Shaping a helical minibinder against an MxaD family protein

The starting design is a 74-residue minibinder that lays two helices against its target, an MxaD family protein from Gammaproteobacteria.

Target sequence: MKKIRIEKQIKCSADSLWELFADVTRSDWVPFANEIVLENNVRTFKMDGVGEIKEKIIEKDQANKSLTYSVIKSPAPLNHHLAKVTVLEDNNFSKLVWTSEVEPDEFEKLISDGMKSSIEMIKKILE

Starting binder sequence: MDEKKEIKLLAKALKKIMARIIKIYQEGGGDKEARKEYIKLLKLYEKFFEKMQKLYMELFEKKRKKRKKKKKKQ

Predicted structure:
């Protein structure tokens, strides 16, 4: 199992950043993704170059501005995936803390590159 | 080359590479030669994905600048 942790300042309010994640069907910040459909706490979408992805929403904590989710179906043969986004205040801006657990180990870079790609899009939208 | 056309070509290549990765993984990666090919394909996927993401961000930024100019016109 590999563990990924990315911490990044986003030059927007913590409320604006959290609002982006809290709307679990919002897809404009996910590169190559089509419309996200939510059913029974599972969000389903397709990404160009990847395929169909299903993510189970495990916990949405409004008070602590955190979202926990897991990829439960993807073209990549993942044995395990668990992710958490936490939004913190950073002076007048925000700090994104994004963690993932992934198996098998060799998919670590694919997962982390996807997270970094999303962060770059988030910055373009909110900054 | 046209960024939209290049993105579509990369997306097709990425799908083919991933399909090959999945096939090798499902056949059991105990063979050293199969594992070498699997790792090589995964690195190629990562490289093409990075290139596709860069092109996508360039197109998104161009689109965003056009929208800002239209909004300043009343």
């Amino acid at each position: 199992m590999k563990k990924i942790r990315i911490e990044k300042q986003i030059k927007c309010s913590a409320d604006s950043l959290w609002e982006l994640f809290a709307d679990v069907t919002r897809s404009d910040w996910v590169p190559f993704a089509n419309e996200i459909v939510l059913e029974n706490n599972v969000r389903t979408f397709k990404m160009d170059g990847v395929g169909e992805i299903k993510e189970k929403i495990i916990e949405k904590d409004q008070a602590n501005k955190s979202l926990t989710y897991s990829v439960i179906k993807s073209p990549a043969p993942l044995n395990h995936h668990l992710a958490k986004v936490t939004v913190l205040e950073d002076n007048n801006f925000s700090k994104l803390v994004w963690t993932s657990e992934v198996e098998p180990d060799e998919f670590e870079k694919l997962i982390s590159d996807g997270m970094k790609s999303s962060i770059e899009m988030i910055k373009k939208i909110l900054e | 080359m046209d960024e939209k056309k290049e993105i579509k070509l990369l997306a097709k290549a990425l799908k083919k590479i991933m399909a090959r990765i999945i096939k090798i993984y499902q056949e059991g990666g105990g063979d050293k030669e199969a594992r070498k090919e699997y790792i090589k394909l995964l690195k190629l996927y990562e490289k093409f994905f990075e290139k596709m993401q860069k092109l996508y961000m360039e197109l998104f930024e161009k689109k965003r600048k056009k929208r800002k100019k239209k909004k300043k016109k009343q």

The binder's first helix runs past the target's loops at Asp48 and Gly49 and from Pro75 to Pro77. Its second helix follows a helical stretch of the target from Glu106 to Lys124, and also meets the loop carrying Pro31 and Phe32. Every structure and outcome here is computed, and nothing has been measured. Mutations are always in the binder, and each mutant is made from and compared with the template, the best design so far.

1. What does Y45I/Y56W/M57L do to the starting design? It underperforms by a wide margin in silico. In the template's second helix, Tyr45 hydrogen-bonds to the backbone of target Gly49, Tyr56 rests on target Pro31, Phe32 and Met121, and Met57 lies against target Glu120, Met121 and Lys124. The mutant cannot be placed reliably on the target, so its contacts are unknown and no single mutation can be blamed.

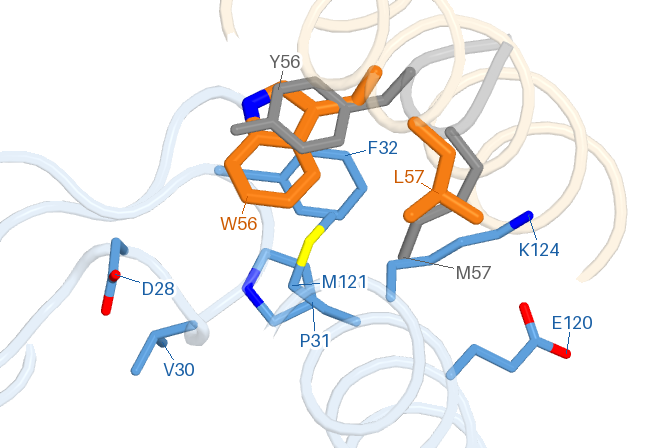
Y56W and M57L near target Pro31, Phe32, Met121 and Lys124, with old side chains in gray, new ones in orange and target residues in blue. Here and below, any dashes link polar atoms that lie close in one sampled model; the discussion ignores those that don't recur across predictions.

2. How does E46A fare? The calculation has no real preference, and the template stays. Binder Glu46 packs against target Lys109, whereas alanine only grazes Lys109 and Asp113. An acid beside a lysine can look important, but this pair forms no salt bridge in the model and seems to contribute little.

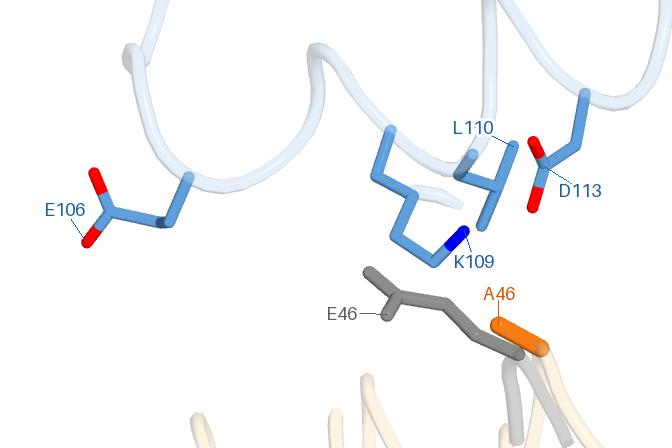
E46A beside target Lys109 and Asp113.

3. What happens with Y56F? The mutant ties with the template by the score and is not adopted. Phenylalanine covers target Pro31, Phe32 and Met121 just as tyrosine does, and binder Gln53 adds a hydrogen bond to target Glu120. The tyrosine hydroxyl appears dispensable on this nonpolar patch.

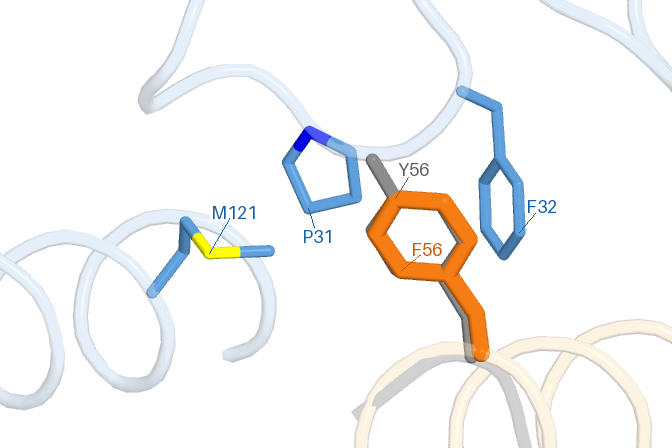
Y56F with target Pro31, Phe32 and Met121.

4. Where does I22M/Y25L/Y56I leave the design? It is strongly disfavored by the calculation. In the template's first helix, Ile22 touches target Pro75, while Tyr25 leans on target Pro77 and hydrogen-bonds to Asn79. Leucine cannot make that bond, and aromatic rings disappear from both helices at once. Those losses may matter, but the model settles on no dependable arrangement to inspect.

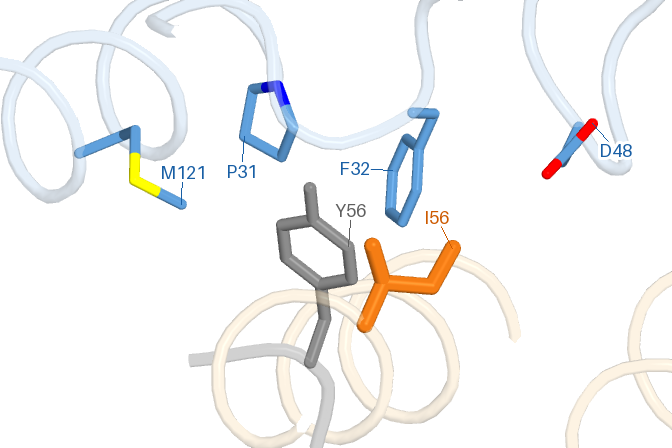
Y56I among target Pro31, Phe32, Asp48 and Met121.

5. What is the effect of A11V/I22F/E46D? It is predicted to diminish binding. Binder Ala11 and Ile22 sit against target Asp48 and Pro75, respectively, and both grow, while Glu46 shortens beside target Lys109. Since position 46 tolerates alanine, crowding along the first helix is a reasonable suspicion, though the complex is too uncertain to confirm it.

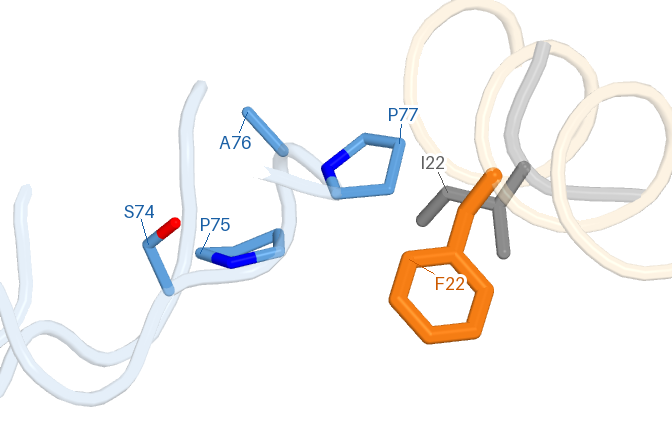
I22F next to target Pro75, Ala76 and Pro77.

6. How does A11V/M18S/R64K compare? It is inferior by the score, with no trustworthy placement on the target. Binder Met18 normally packs on target Pro75 and Ala76, a surface that small, polar serine would cover poorly. However, Ala11 also grows beside target Asp48, and lysine replaces the arginine that hydrogen-bonds to the backbone of target Lys124, so the cause stays open.

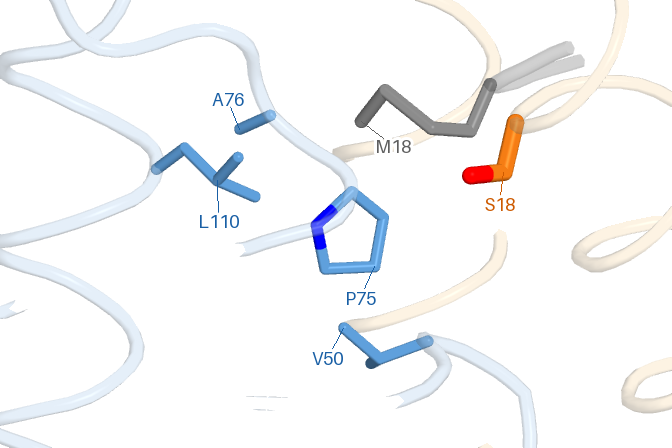
M18S near target Val50, Pro75, Ala76 and Leu110.

7. And M18P on its own? This mutant underperforms in silico, and its position on the target is unresolved. Proline removes the long side chain that reaches target Pro75 and Ala76. It also lacks the backbone NH needed for helical hydrogen bonding, so a distorted first helix is as plausible an explanation as lost packing.

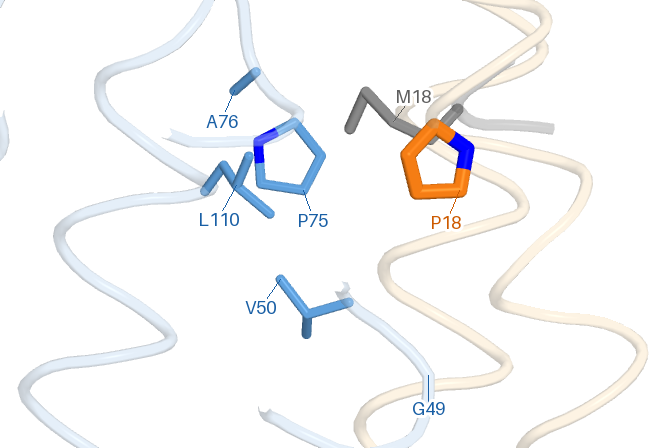
M18P near target Val50, Pro75, Ala76 and Leu110.

8. What comes of L42K/Y45V/Q53M? Predicted binding is essentially unchanged, and the template is retained. Binder Lys42 trades leucine's packing on target Glu106 and Phe107 for a salt bridge with Glu106. Val45 makes no lasting contact, giving up tyrosine's hold on target Gly49 and Leu110. Met53 loses glutamine's hydrogen bond to target Ser117 but packs on Pro31, Phe32 and Ser117. Binder Met18 also shifts from target Pro75 and Ala76 to Leu110. Gains and losses may be cancelling.

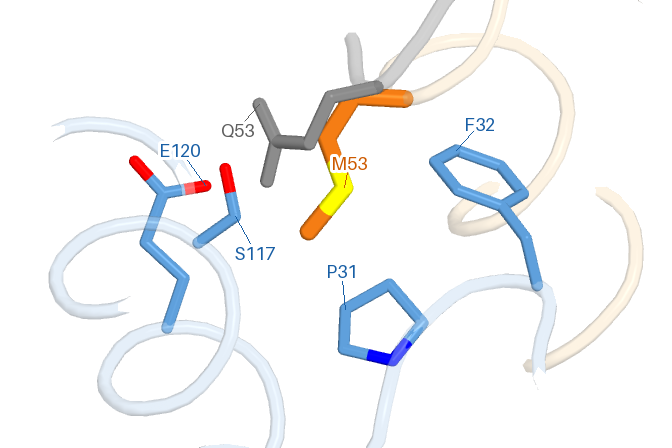
Q53M with target Pro31, Phe32, Ser117 and Glu120.

9. What does M57I do by itself? It is predicted to boost binding greatly, and the mutant becomes the template. Isoleucine keeps methionine's contacts with target Glu120, Met121 and Lys124 and adds Ser117. Nearby, binder Phe49 moves from target Phe32 onto Val50 and Leu110, Gln53 also leaves Phe32, and Ile7 of the first helix takes up contact with it. The compact, branched side chain seems to let the whole binder seat differently against the target.

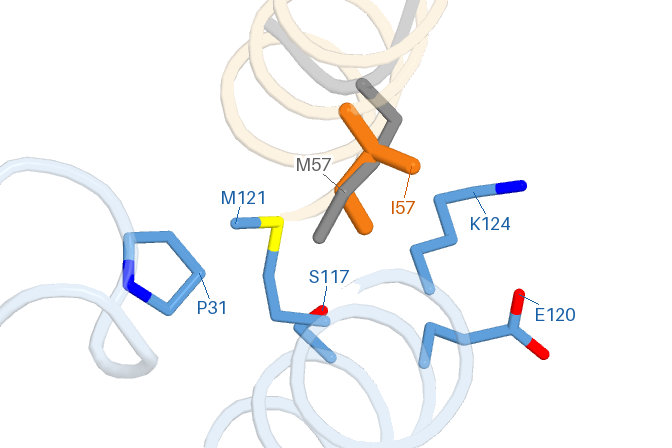
M57I against target Ser117, Glu120, Met121 and Lys124.

10. How does I57F perform at the same position? The calculation disfavors it. Phenylalanine touches the same target residues as isoleucine, but binder Phe49 leaves target Leu110 and Gly114 and returns to Phe32, while binder Ile7 loses Phe32. This partial reversal of the new seating suggests that shape matters here beyond simply being hydrophobic.

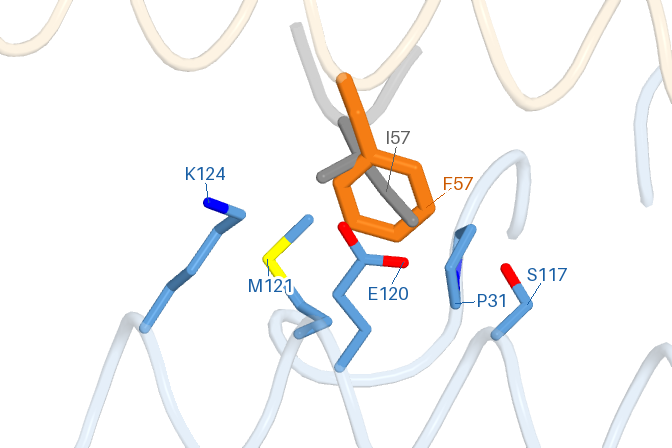
I57F against target Ser117, Glu120, Met121 and Lys124.

11. What about Y25N/L42Y/I57K? It is far inferior by the score, and the prediction yields no credible complex. The binder loses its ring on target Pro77, gains bulk beside target Glu106 and Phe107, and puts a positive charge next to target Met121 and Lys124. That charge is a natural suspect given the sensitivity of position 57, but it is not tested alone.

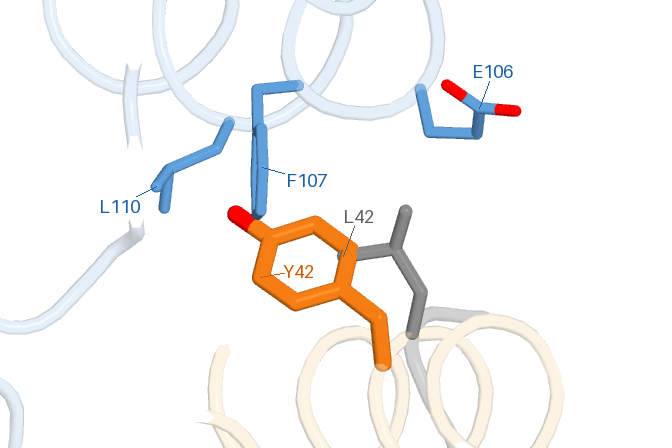
L42Y beside target Glu106, Phe107 and Leu110.

12. What follows from Q53Y? The mutant underperforms the template in silico. Binder Gln53 packs on and hydrogen-bonds to target Ser117. Tyrosine reaches further, adding target Pro31, Phe32 and Glu120 and hydrogen-bonding to Glu120 and the Ser117 backbone. Yet binder Ile7 loses target Phe32, and Phe49 swaps target Val50 and Leu110 for Phe32. As with I57F, a richly connected ring may come at the cost of the fit elsewhere.

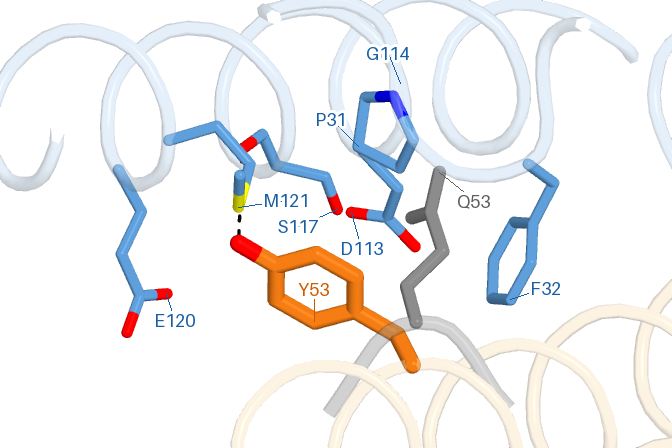
Q53Y among target Pro31, Phe32, Ser117 and Glu120.

13. How does K15E/F49N/Q53T turn out? Weaker binding is predicted. Binder Glu15 keeps lysine's contact with target Gly49 and adds a hydrogen bond to its backbone. Asn49, however, only skims target Leu110, where phenylalanine covers Val50, Leu110 and Gly114. Thr53 just brushes target Phe32 and Ser117 and loses the hydrogen bond. The thinner packing in the middle of the second helix is the likely cost.

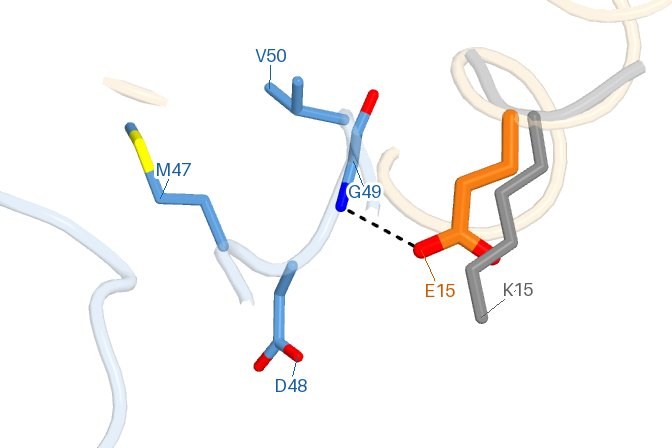
K15E near target Met47, Asp48, Gly49 and Val50.

14. What does K15E do alone? It is level with the template in silico and is not carried forward. Glutamate packs on target Gly49 as lysine does, this time without the hydrogen bond. Charge seems to matter little here, which points to F49N, Q53T or both as the trouble in the previous mutant.

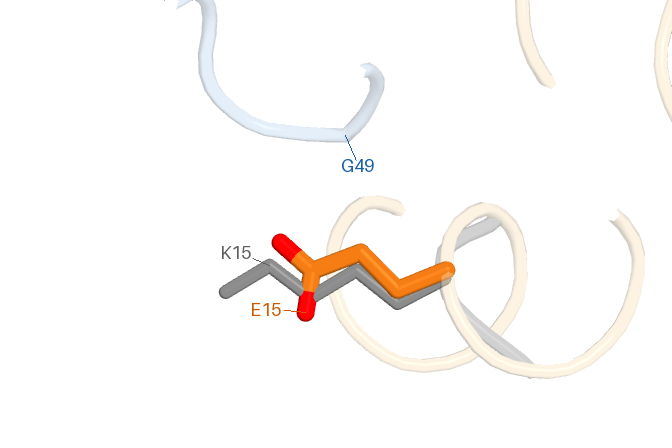
K15E beside target Gly49.

15. What is the result of R35Y/Y38F/M52H? It outperforms the template in silico and takes its place. At binder position 35, a salt bridge with target Glu106 gives way to a tyrosine that both hydrogen-bonds to it and packs against it. Phe38 drops its predecessor's hydrogen bond to Glu106 and packs on Glu106 and Phe107. His52 touches target Phe32, as methionine did. Elsewhere, binder Ile39 gains target Glu106, while Ile22 loses target Pro75 and Tyr45 loses its bond to target Gly49. Closer packing around Glu106 may explain the gain, but the credit belongs to the set.

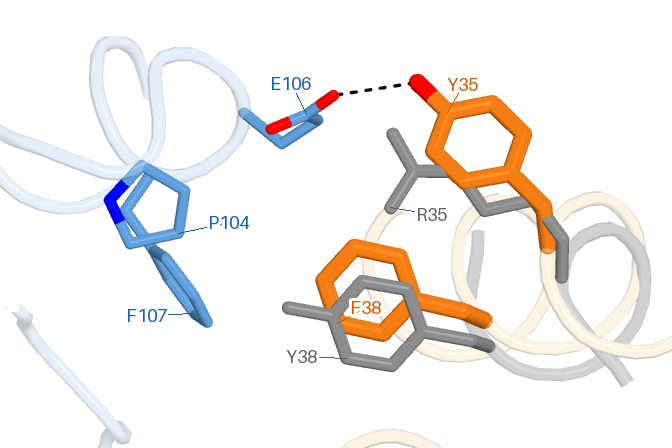
R35Y and Y38F around target Pro104, Glu106 and Phe107.

16. How does the design respond to Y56V? The mutant is disfavored by the calculation. Valine still touches target Pro31 and Phe32 but no longer reaches Met121. Binder position 56 apparently needs enough length to span the target's loop and helix.

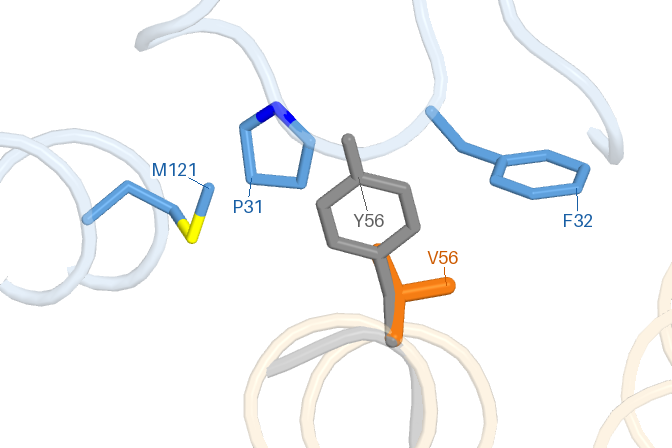
Y56V with target Pro31, Phe32 and Met121.

17. What does D31G/Y56F/K66R change? By the score, almost nothing, so the template stands. Binder positions 31, in the loop, and 66, late in the second helix, make no sustained target contact before or after. Binder Phe56 retains target Pro31, Phe32 and Met121, again suggesting that the ring matters more than the hydroxyl.

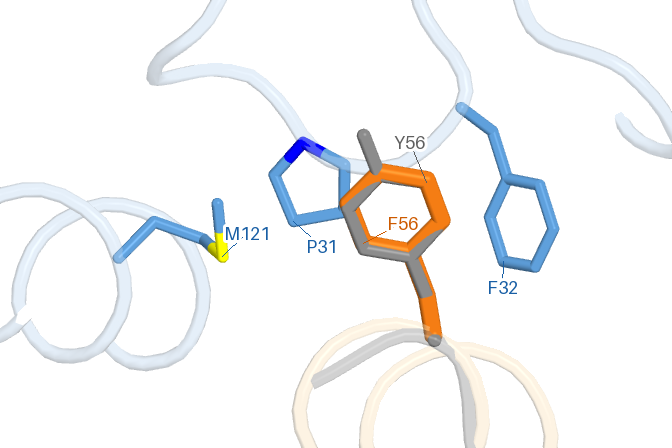
Y56F with target Pro31, Phe32 and Met121.

18. Where does L14F/F60L/E61R land? It is predicted to diminish binding sharply. In the template, Leu14 is only in glancing contact with target Gly49, Phe60 covers target Met121, Lys124 and Ile125, and Glu61 forms a salt bridge with Lys124. Arginine would turn that attraction into repulsion, and leucine offers less surface than phenylalanine. Both are inferences, since the mutant has no well-defined docking position.

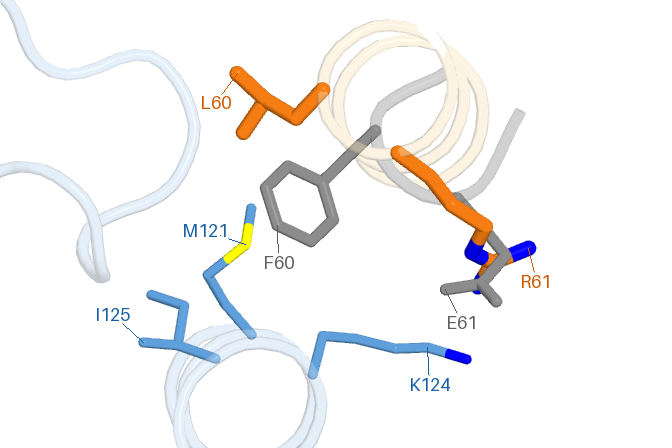
F60L and E61R near target Met121, Lys124 and Ile125.

The best design overall is mutant 15, which carries R35Y/Y38F/M52H/M57I. It is far superior to the starting design by the score, and its interface is predicted with confidence.

Final binder sequence: MDEKKEIKLLAKALKKIMARIIKIYQEGGGDKEAYKEFIKLLKLYEKFFEKHQKLYIELFEKKRKKRKKKKKKQ

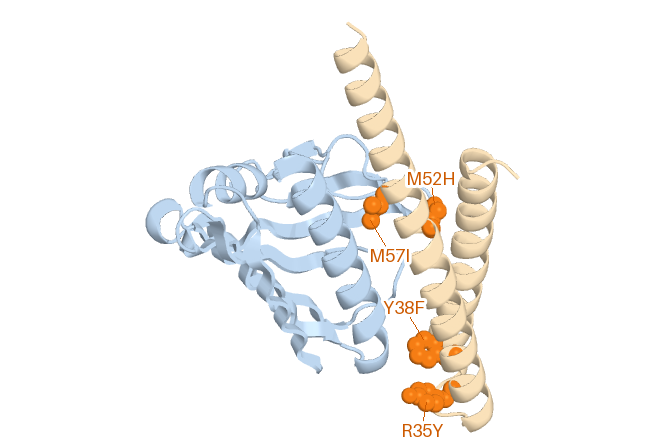
The final complex, with the target in pale blue, the binder in pale orange and side chains that differ from the start as orange spheres.

What does this target want from a binder? The predictions favor a well-fitted, largely nonpolar face on the second helix. The clearest preference is for isoleucine over methionine or phenylalanine at binder position 57, against target Ser117, Glu120, Met121 and Lys124. Position 56 does best with tyrosine or phenylalanine spanning target Pro31, Phe32 and Met121. The better designs also seat binder Phe49 on target Val50 and Leu110, and binder Ile7 on target Phe32. Binder Tyr35 and Phe38 around target Glu106 are favored as a set with His52.

Other contacts are worth keeping on less direct evidence: binder Met18 and Tyr25 on the target's Pro75 to Pro77 loop, and binder Phe60, Glu61 and Arg64 around target Lys124. Binder positions 15 and 46 tolerate glutamate and alanine, respectively. The calculations argue against proline at 18, valine at 56, tyrosine at 53, and shrinking 49 and 53 together to small polar residues. Extra contacts at one position are not enough if they unsettle the packing of the rest.